# Editing a nanobody against a Flavobacteriales thioesterase

This site on a thioesterase from Flavobacteriales poses a mixed chemical problem. A binder must cover greasy side chains, offer hydrogen bonds to exposed backbone along a strand, and accommodate charged groups on a neighbouring helix. All structures and binding effects described here come from computation rather than measurement.

Target sequence: MSFVYHANYVKYFEMGRISWLRNLGFSYKEMEEQGILLPVIELKINFRQSARFDDELTLLTKLIKKPSYTIEFKYEIFKKEEIITFGYTKLIFIKSSNNKPIRCPLNILEAINLEP

Starting nanobody: QVQLQESGGGLVQAGGSLRLSCAGSGRTIFIVVMAWFRQAPGKEREFVSSILLSNGQAVYRDSVKGRFTIARDNAANAVYLQMNSLKPEDTAVYYCAALDSLTLKEYWGQGTQVTVSS

The two are predicted to dock like this:
């Protein structure tokens, strides 16, 4: 058994961020092709209720604030309609060639600024 | 990639203490979770404890809660497992594990033997 508690939720949070980015018209694959990586540098998990094996879970992923060199998300995980876990991630945009921090790409910033 | 090296295992009498160490090397800046697992002969590997490197939040298997303490040293890319009040059922090979947040790859050490004699 791998990192069941922490690792499973880290993977869930990434799925949420992938979906969020895709809804803006972007993908991690396209970012990587442009030489941009987005690693997690801060992670918080608040377990309110443990998940059972094969539970059907719903994940909500929300942007906390306008990105800069970093982008911050909060997460809510529901079992049916009951919240069981809160999450937070801070990620940093880096250039893959040298791991140097860069600002959030302008096209992503512009997509965020458009009305929902 | 990431390499993990455990140390600190050995033979100890029941009621005694050991401190395991796990040092990470290589591309460790993306590692967000480190953990300890253990495996006794003929049994499945089982979770012991994990820690978030960003804030030190720890989780423990119920059977070790109160006896074991996981701690991090982010500057050294290392985690420790302080094992107190050891029991014969704690005898196992202890493995360090790490999760890379960029690739979602799990990295594992080679293990260190802990033997608790009655």
């Amino acid at each position: 058994m791998s990192f069941v508690y922490h690792a499973n939720y880290v993977k869930y949070f990434e799925m949420g961020r992938i979906s969020w980015l895709r809804n803006l018209g972007f993908s991690y694959k396209e970012m990587e092709e442009q030489g941009i990586l987005l690693p997690v540098i801060e992670l918080k998990i608040n377990f309110r209720q443990s998940a059972r094996f094969d539970d059907e879970l719903t994940l909500l992923t929300k942007l906390i604030k306008k990105p800069s060199y970093t982008i911050e998300f909060k997460y809510e995980i529901f079992k049916k309609e009951e919240i069981i876990t809160f999450g937070y991630t801070k990620l940093i945009f880096i250039k893959s060639s040298n791991n140097k921090p860069i600002r959030c790409p302008l096209n992503i910033l512009e997509a965020i600024n458009l009305e929902p | 990639q990431v390499q993990l090296q455990e140390s600190g295992g050995g033979l100890v009498q029941a009621g005694g203490s050991l401190r395991l160490s796990c040092a990470g090397s290589g591309r460790t800046i993306f590692i967000v979770v480190m953990a300890w697992f253990r495996q006794a002969p003929g049994k499945e590997r089982e979770f012991v404890s994990s820690i978030l490197l960003s804030n030190g939040q720890a989780v423990y298997r119920d059977s070790v809660k109160g006896r074991f303490t996981i701690a991090r040293d982010n500057a050294a890319n290392a985690v420790y497992l302080q094992m107190n009040s050891l029991k014969p059922e704690d005898t196992a090979v202890y493995y360090c594990a790490a999760l890379d947040s960029l690739t979602l790859k799990e990295y594992w050490g080679q293990g260190t033997q802990v033997t608790v004699s009655s």

Numbering is sequential along each chain and follows no antibody scheme.

All three of the nanobody's binding loops take part at the start. CDR1 rests on target Pro39, Val40 and their surroundings, CDR2 meets His6 and the strand from Leu43 to Ile45, and CDR3 reaches from Phe3 along the helix to Glu14 and across to Leu37. Each variant is made from the best design so far and compared with it.

## Leu52→Phe

The Leu52→Phe variant, edited in CDR2, is predicted to bind more weakly than the starting design. Leucine fits against target His6, Leu43 and Ile45, whereas the variant has no reliable bound arrangement. Phenylalanine is also hydrophobic, so the likelier difficulty is fitting a larger, flat ring between helix and strand.

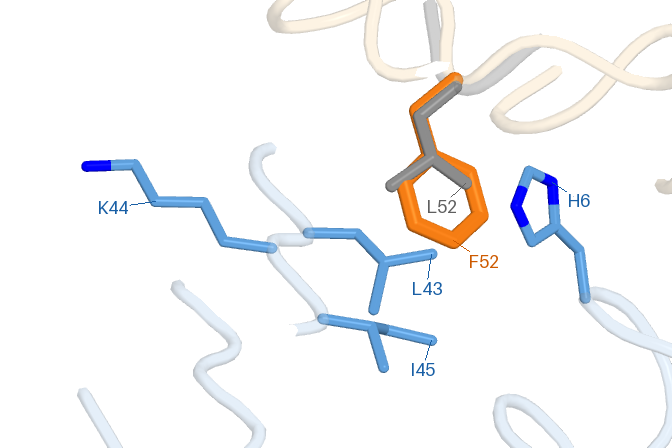
Leu52→Phe beside target His6, Leu43, Lys44 and Ile45, with the old side chain gray, the new one orange and target residues blue. The close-ups each come from a single predicted structure, whose polar contacts are dashed; only those that persist from model to model count as bonds in the text.

## Phe30→Leu + Leu99→Arg

With Phe30→Leu + Leu99→Arg, the nanobody is predicted to bind more weakly. Binder Phe30 originally covers target Pro39 and Ile94, while Leu99 lies against target Phe3, Ala7 and Val10. The variant cannot be placed with confidence. A long, charged arginine may suit that nonpolar patch poorly, but the effects of the two edits cannot be separated.

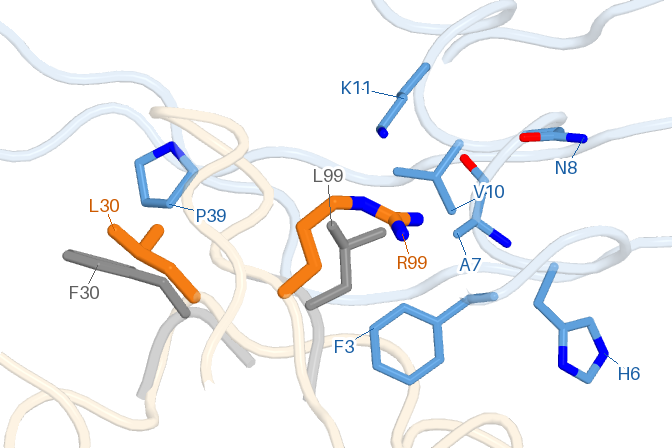
Phe30→Leu + Leu99→Arg laid onto the earlier design's pose, near target Phe3, Ala7, Val10, Lys11 and Pro39.

## Phe30→Val

The CDR1 edit Phe30→Val weakens predicted binding. Valine loses the ring's contacts with target Pro39 and Ile94 and finds no lasting replacement. Elsewhere, binder Ser101 gains a hydrogen bond between its backbone and that of target Val40, and Leu104 picks up target Val10. These gains apparently fail to compensate.

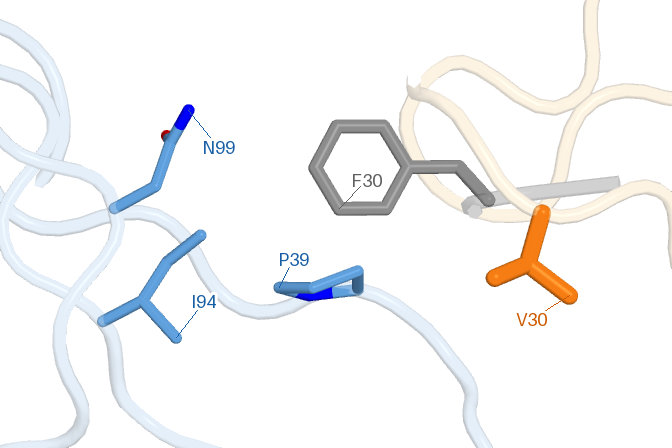
Phe30→Val with target Pro39, Ile94 and Asn99.

## Val33→Tyr

Val33→Tyr, also in CDR1, gives a variant predicted to bind more weakly. The compact valine sits against target His6, and with tyrosine the bound arrangement becomes uncertain. There may be too little room here for a phenol ring.

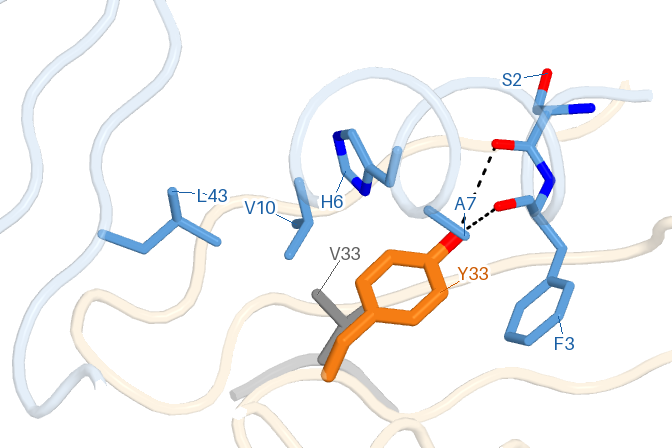
Val33→Tyr among target Phe3, His6, Ala7, Val10 and Leu43.

## Leu52→Ser

A nanobody carrying Leu52→Ser is predicted to bind more weakly. No dependable complex emerges, but a short, polar serine is unlikely to replace leucine's packing against target His6, Leu43 and Ile45. Taken with the phenylalanine result, this suggests a need for a hydrophobic side chain of intermediate size.

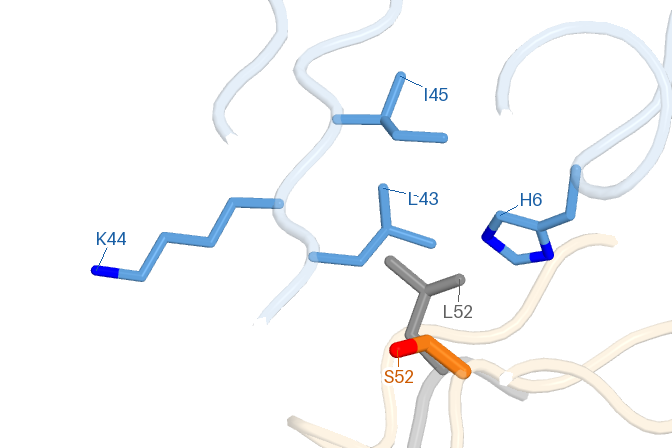
Leu52→Ser facing target His6, Leu43, Lys44 and Ile45.

## Leu99→Ser

After the CDR3 edit Leu99→Ser, predicted binding is weaker. Leucine covers target Phe3, Ala7 and Val10, while the variant's placement is too uncertain to assign contacts. Serine probably leaves much of this patch uncovered, giving up the benefit of shielding it from water.

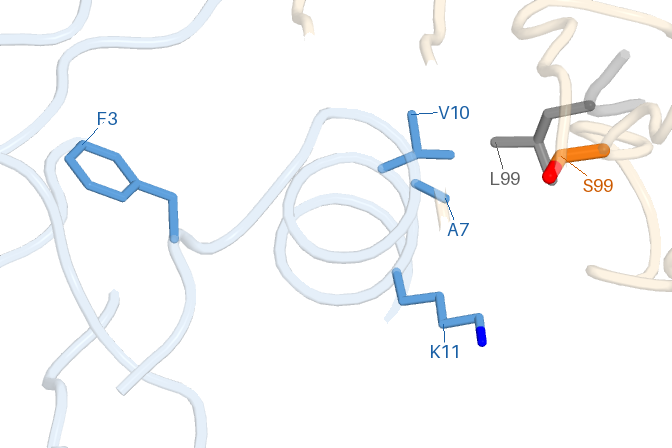
Leu99→Ser near target Phe3, Ala7, Val10 and Lys11.

## Val32→Ala

Trimming CDR1 with Val32→Ala yields a design predicted to bind more weakly. Valine reaches both Val40 and Leu43 of the target, whereas alanine only grazes Leu43. The missing methyl groups seem to supply useful hydrophobic packing. The starting nanobody remains the best design so far.

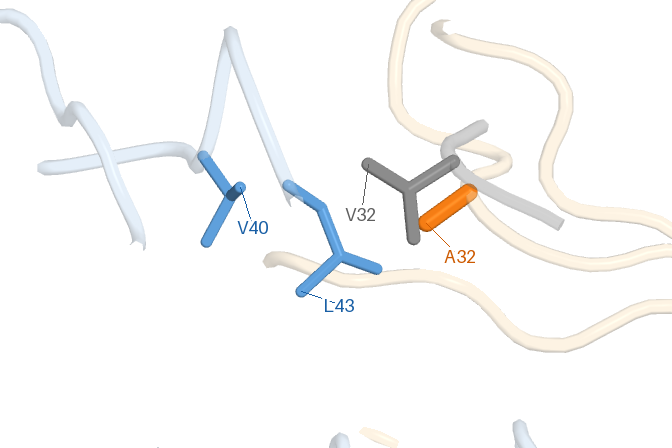
Val32→Ala beside target Val40 and Leu43.

## Leu99→His

The Leu99→His variant is predicted to bind more tightly. Histidine keeps leucine's contact with target Val10 but trades Phe3 and Ala7 for Lys11 and Glu14, forming a hydrogen bond to the glutamate. Binder Leu104 meanwhile loses target Lys11.

An imidazole ring offers both a packing surface and polar nitrogens, which may suit this boundary between greasy and charged residues. The edit is carried forward into the best design so far.

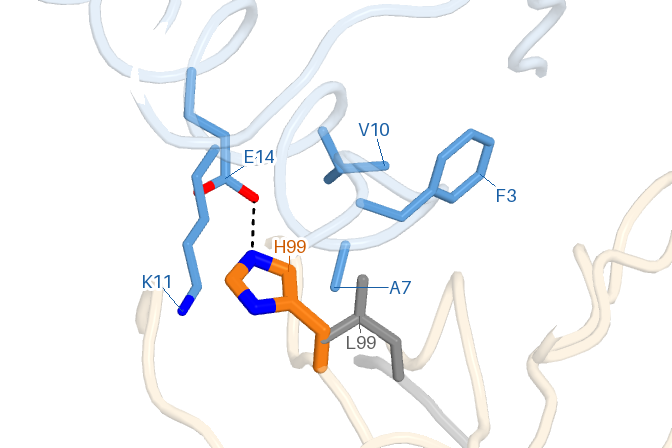
Leu99→His with target Phe3, Ala7, Val10, Lys11 and Glu14.

## Val33→Ile + Ser101→Gly

Adding Val33→Ile + Ser101→Gly produces a variant predicted to bind more weakly than the His99 design. Isoleucine keeps target His6 and also reaches Leu43. In CDR3, glycine replaces serine's packing against target Val40 with a hydrogen bond between the backbones.

However, binder His99 loses target Lys11 and Glu14, including its hydrogen bond. That loss may outweigh the local gains, although neither edit can be singled out as its cause.

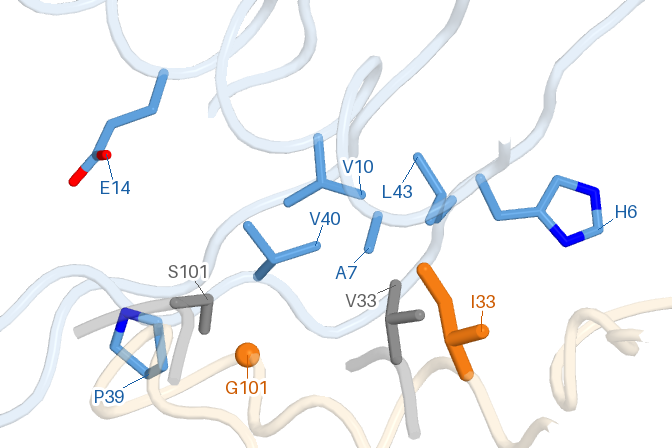
Val33→Ile + Ser101→Gly with target His6, Val10, Glu14, Val40 and Leu43.

## Ser54→Asn + Ser101→Gly

With Ser54→Asn + Ser101→Gly, the design is predicted to bind far more weakly. Beforehand, Ser54 in CDR2 hydrogen-bonds to the backbone of target Leu43, and Ser101 rests against target Val40. Afterwards there is no trustworthy bound structure. The longer asparagine might spoil the bond's geometry, and glycine might loosen CDR3, but the share of each is unknown.

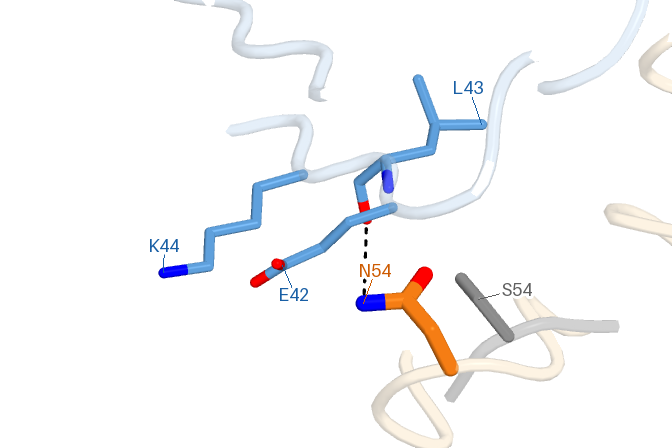
Ser54→Asn alongside target Glu42, Leu43 and Lys44.

## Phe30→Gly + His99→Leu

The variant combining Phe30→Gly + His99→Leu is predicted to bind more tightly than the His99 design, and both edits are kept. The nanobody shifts on the target. Gly30 gives up the ring's packing against target Pro39 and Ile94 and only brushes Pro39 and Val40, but binder Ile29 now settles onto target Pro39 and Ile41, and Val32 also gains Ile41.

The restored Leu99 contacts target Ala7 and Val10, dropping histidine's links to Lys11 and Glu14. Binder Glu106 loses its salt bridge to target Lys11.

Because position 99 is leucine again, this design differs from the start only by Phe30→Gly, which isolates that edit's predicted benefit. Removing the side chain may let CDR1 reseat in a way that the branched, less flexible valine does not allow.

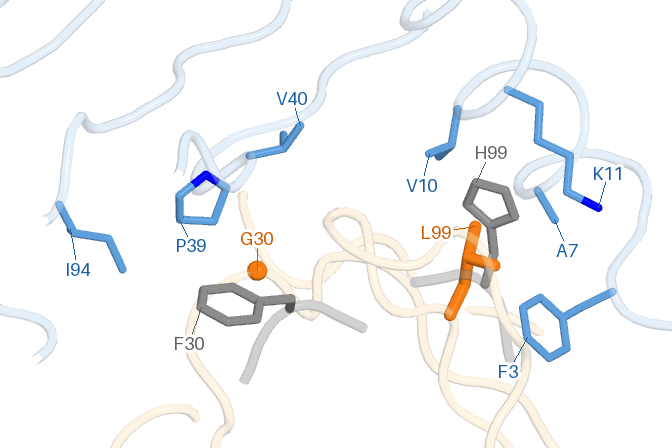
Phe30→Gly + His99→Leu with target Phe3, Ala7, Val10, Lys11, Pro39, Val40 and Ile94.

## Leu52→Ile

Leu52→Ile leaves predicted binding essentially unchanged. Isoleucine meets the same target residues, His6, Leu43 and Ile45, although binder Val32 loses target Ile41. This supports the idea that a medium aliphatic side chain matters more here than its exact branching. Leucine stays in the best design so far.

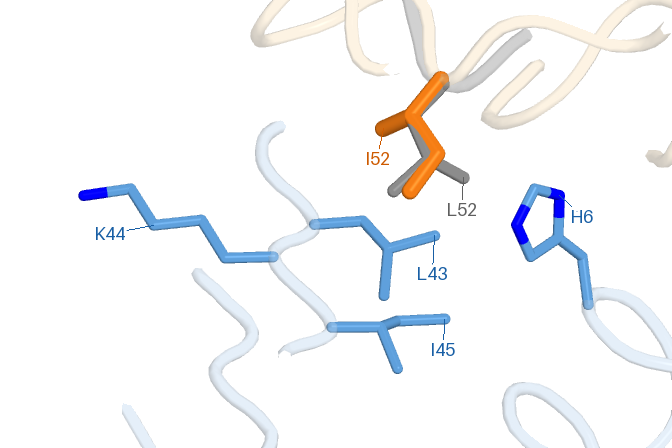
Leu52→Ile beside target His6, Leu43, Lys44 and Ile45.

## Asn55→Asp

With Asn55→Asp in CDR2, the nanobody is predicted to bind more tightly, and the edit is carried forward. Both side chains make only glancing contact with target Lys44, so the contacts do not explain the gain. Attraction between the new negative charge and the lysine is plausible, since it can act at a distance, but no salt bridge appears.

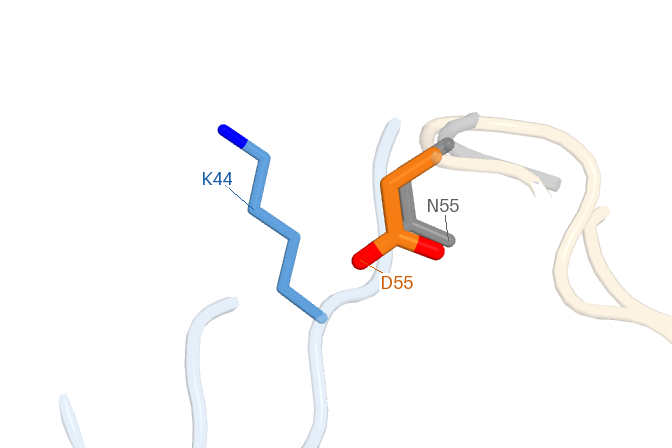
Asn55→Asp near target Lys44.

## Ala98→Leu

The CDR3 edit Ala98→Leu makes predicted binding much weaker. Alanine just skims target Phe3, and leucine makes no consistent target contact. Elsewhere, the binder's framework Phe47 gains target Tyr5, Val59 gains the target's own Phe47, and Glu106 recovers its salt bridge to target Lys11, while Ser54 loses target Glu42.

These changes do not readily account for so large a drop. The extra bulk may disturb the base of the loop.

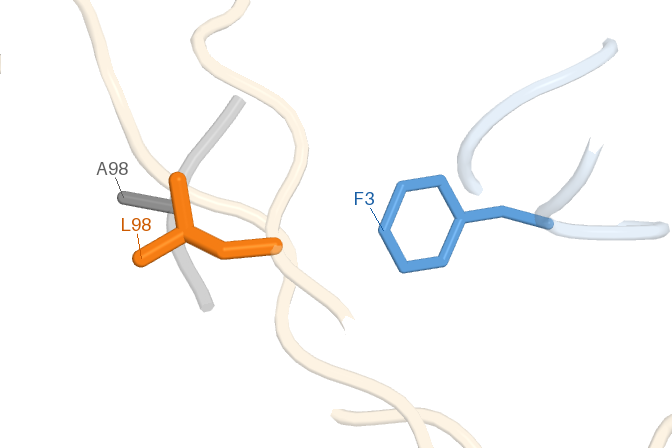
Ala98→Leu with target Phe3.

## Ile29→Ser + Gln57→Thr

Ile29→Ser + Gln57→Thr gives a design predicted to bind far more weakly. Ile29 in CDR1 covers target Pro39 and Ile41, and Gln57 in CDR2 hydrogen-bonds to target His6 and the backbone of Ile45. The variant has no convincing placement. Serine offers little hydrophobic surface and threonine may be too short for those bonds, so either edit or both could be responsible.

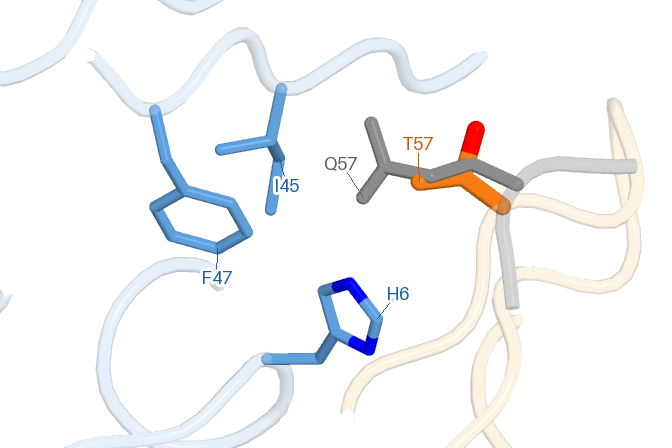
Gln57→Thr near target His6, Ile45 and Phe47.

## Ser101→Trp

The Ser101→Trp variant is predicted to bind much more weakly. Serine tucks against target Val40 and hydrogen-bonds to its backbone, while the tryptophan complex is too uncertain to interpret. A bulky indole probably cannot fit so close to the target's main chain, and it lacks serine's hydroxyl.

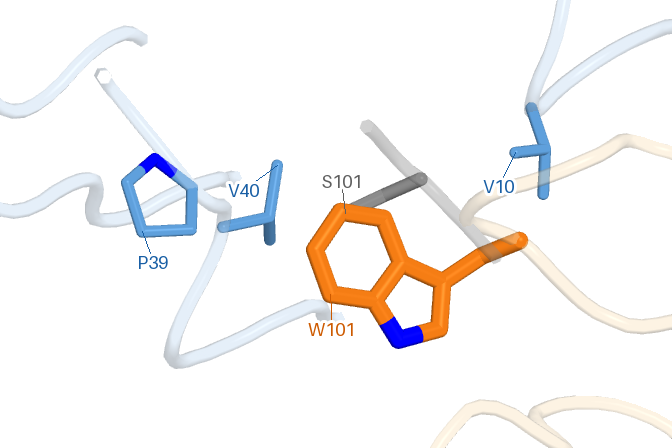
Ser101→Trp beside target Val10, Pro39 and Val40.

## The resulting design

The best design overall carries Phe30→Gly + Asn55→Asp. It is predicted to bind far more tightly than the starting nanobody, with moderate confidence in the modelled interface.

Final sequence: QVQLQESGGGLVQAGGSLRLSCAGSGRTIGIVVMAWFRQAPGKEREFVSSILLSDGQAVYRDSVKGRFTIARDNAANAVYLQMNSLKPEDTAVYYCAALDSLTLKEYWGQGTQVTVSS

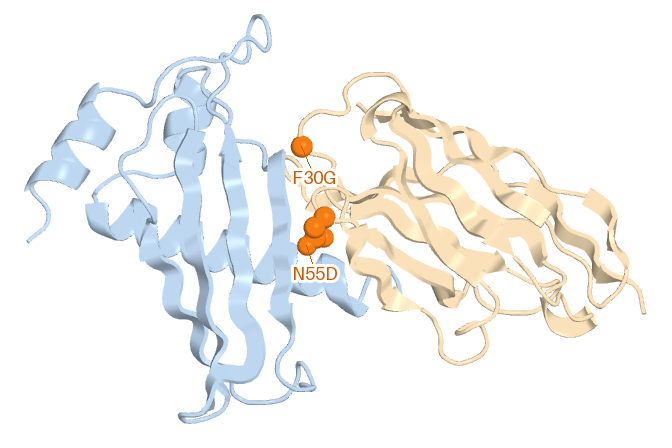
The whole final complex, with the target pale blue, the binder pale orange and the side chains that differ from the start as orange spheres.

## What this target wants from a binder

The predictions favor closely fitted hydrophobic cover over two regions. Around target Phe3 gather binder Val33, Ala35, Phe37, Ala97, Leu99 and Glu106, with Leu99 extending to target Ala7 and Val10 and Leu104 lying against Lys11 and Glu14. Along target Leu37 to Ile45, the packing comes mainly from binder Ile29, Val32, Leu52 and Leu102. Position 52 does best with leucine or isoleucine, and position 32 prefers valine to alanine. Position 99 accepts leucine or histidine, though histidine's advantage is seen with Phe30 and is untested with Gly30.

The favored polar residues have specific partners. Binder Ser54, Gln57 and Ser101 hydrogen-bond to the target backbone at Leu43, Ile45 and Val40 respectively, while Ser50 and Gln57 engage target His6. The predictions also favor glycine at binder position 30, where the neighbouring Ile29 takes over the packing, and aspartate at 55, near target Lys44.

They disfavor large aromatic rings at binder positions 33, 52 and 101, leucine at 98, valine at 30, and serine in place of the leucines at 52 and 99. Arginine at 99 and replacements of Ile29, Ser54 or Gln57 also warrant caution, although that evidence comes only from paired edits.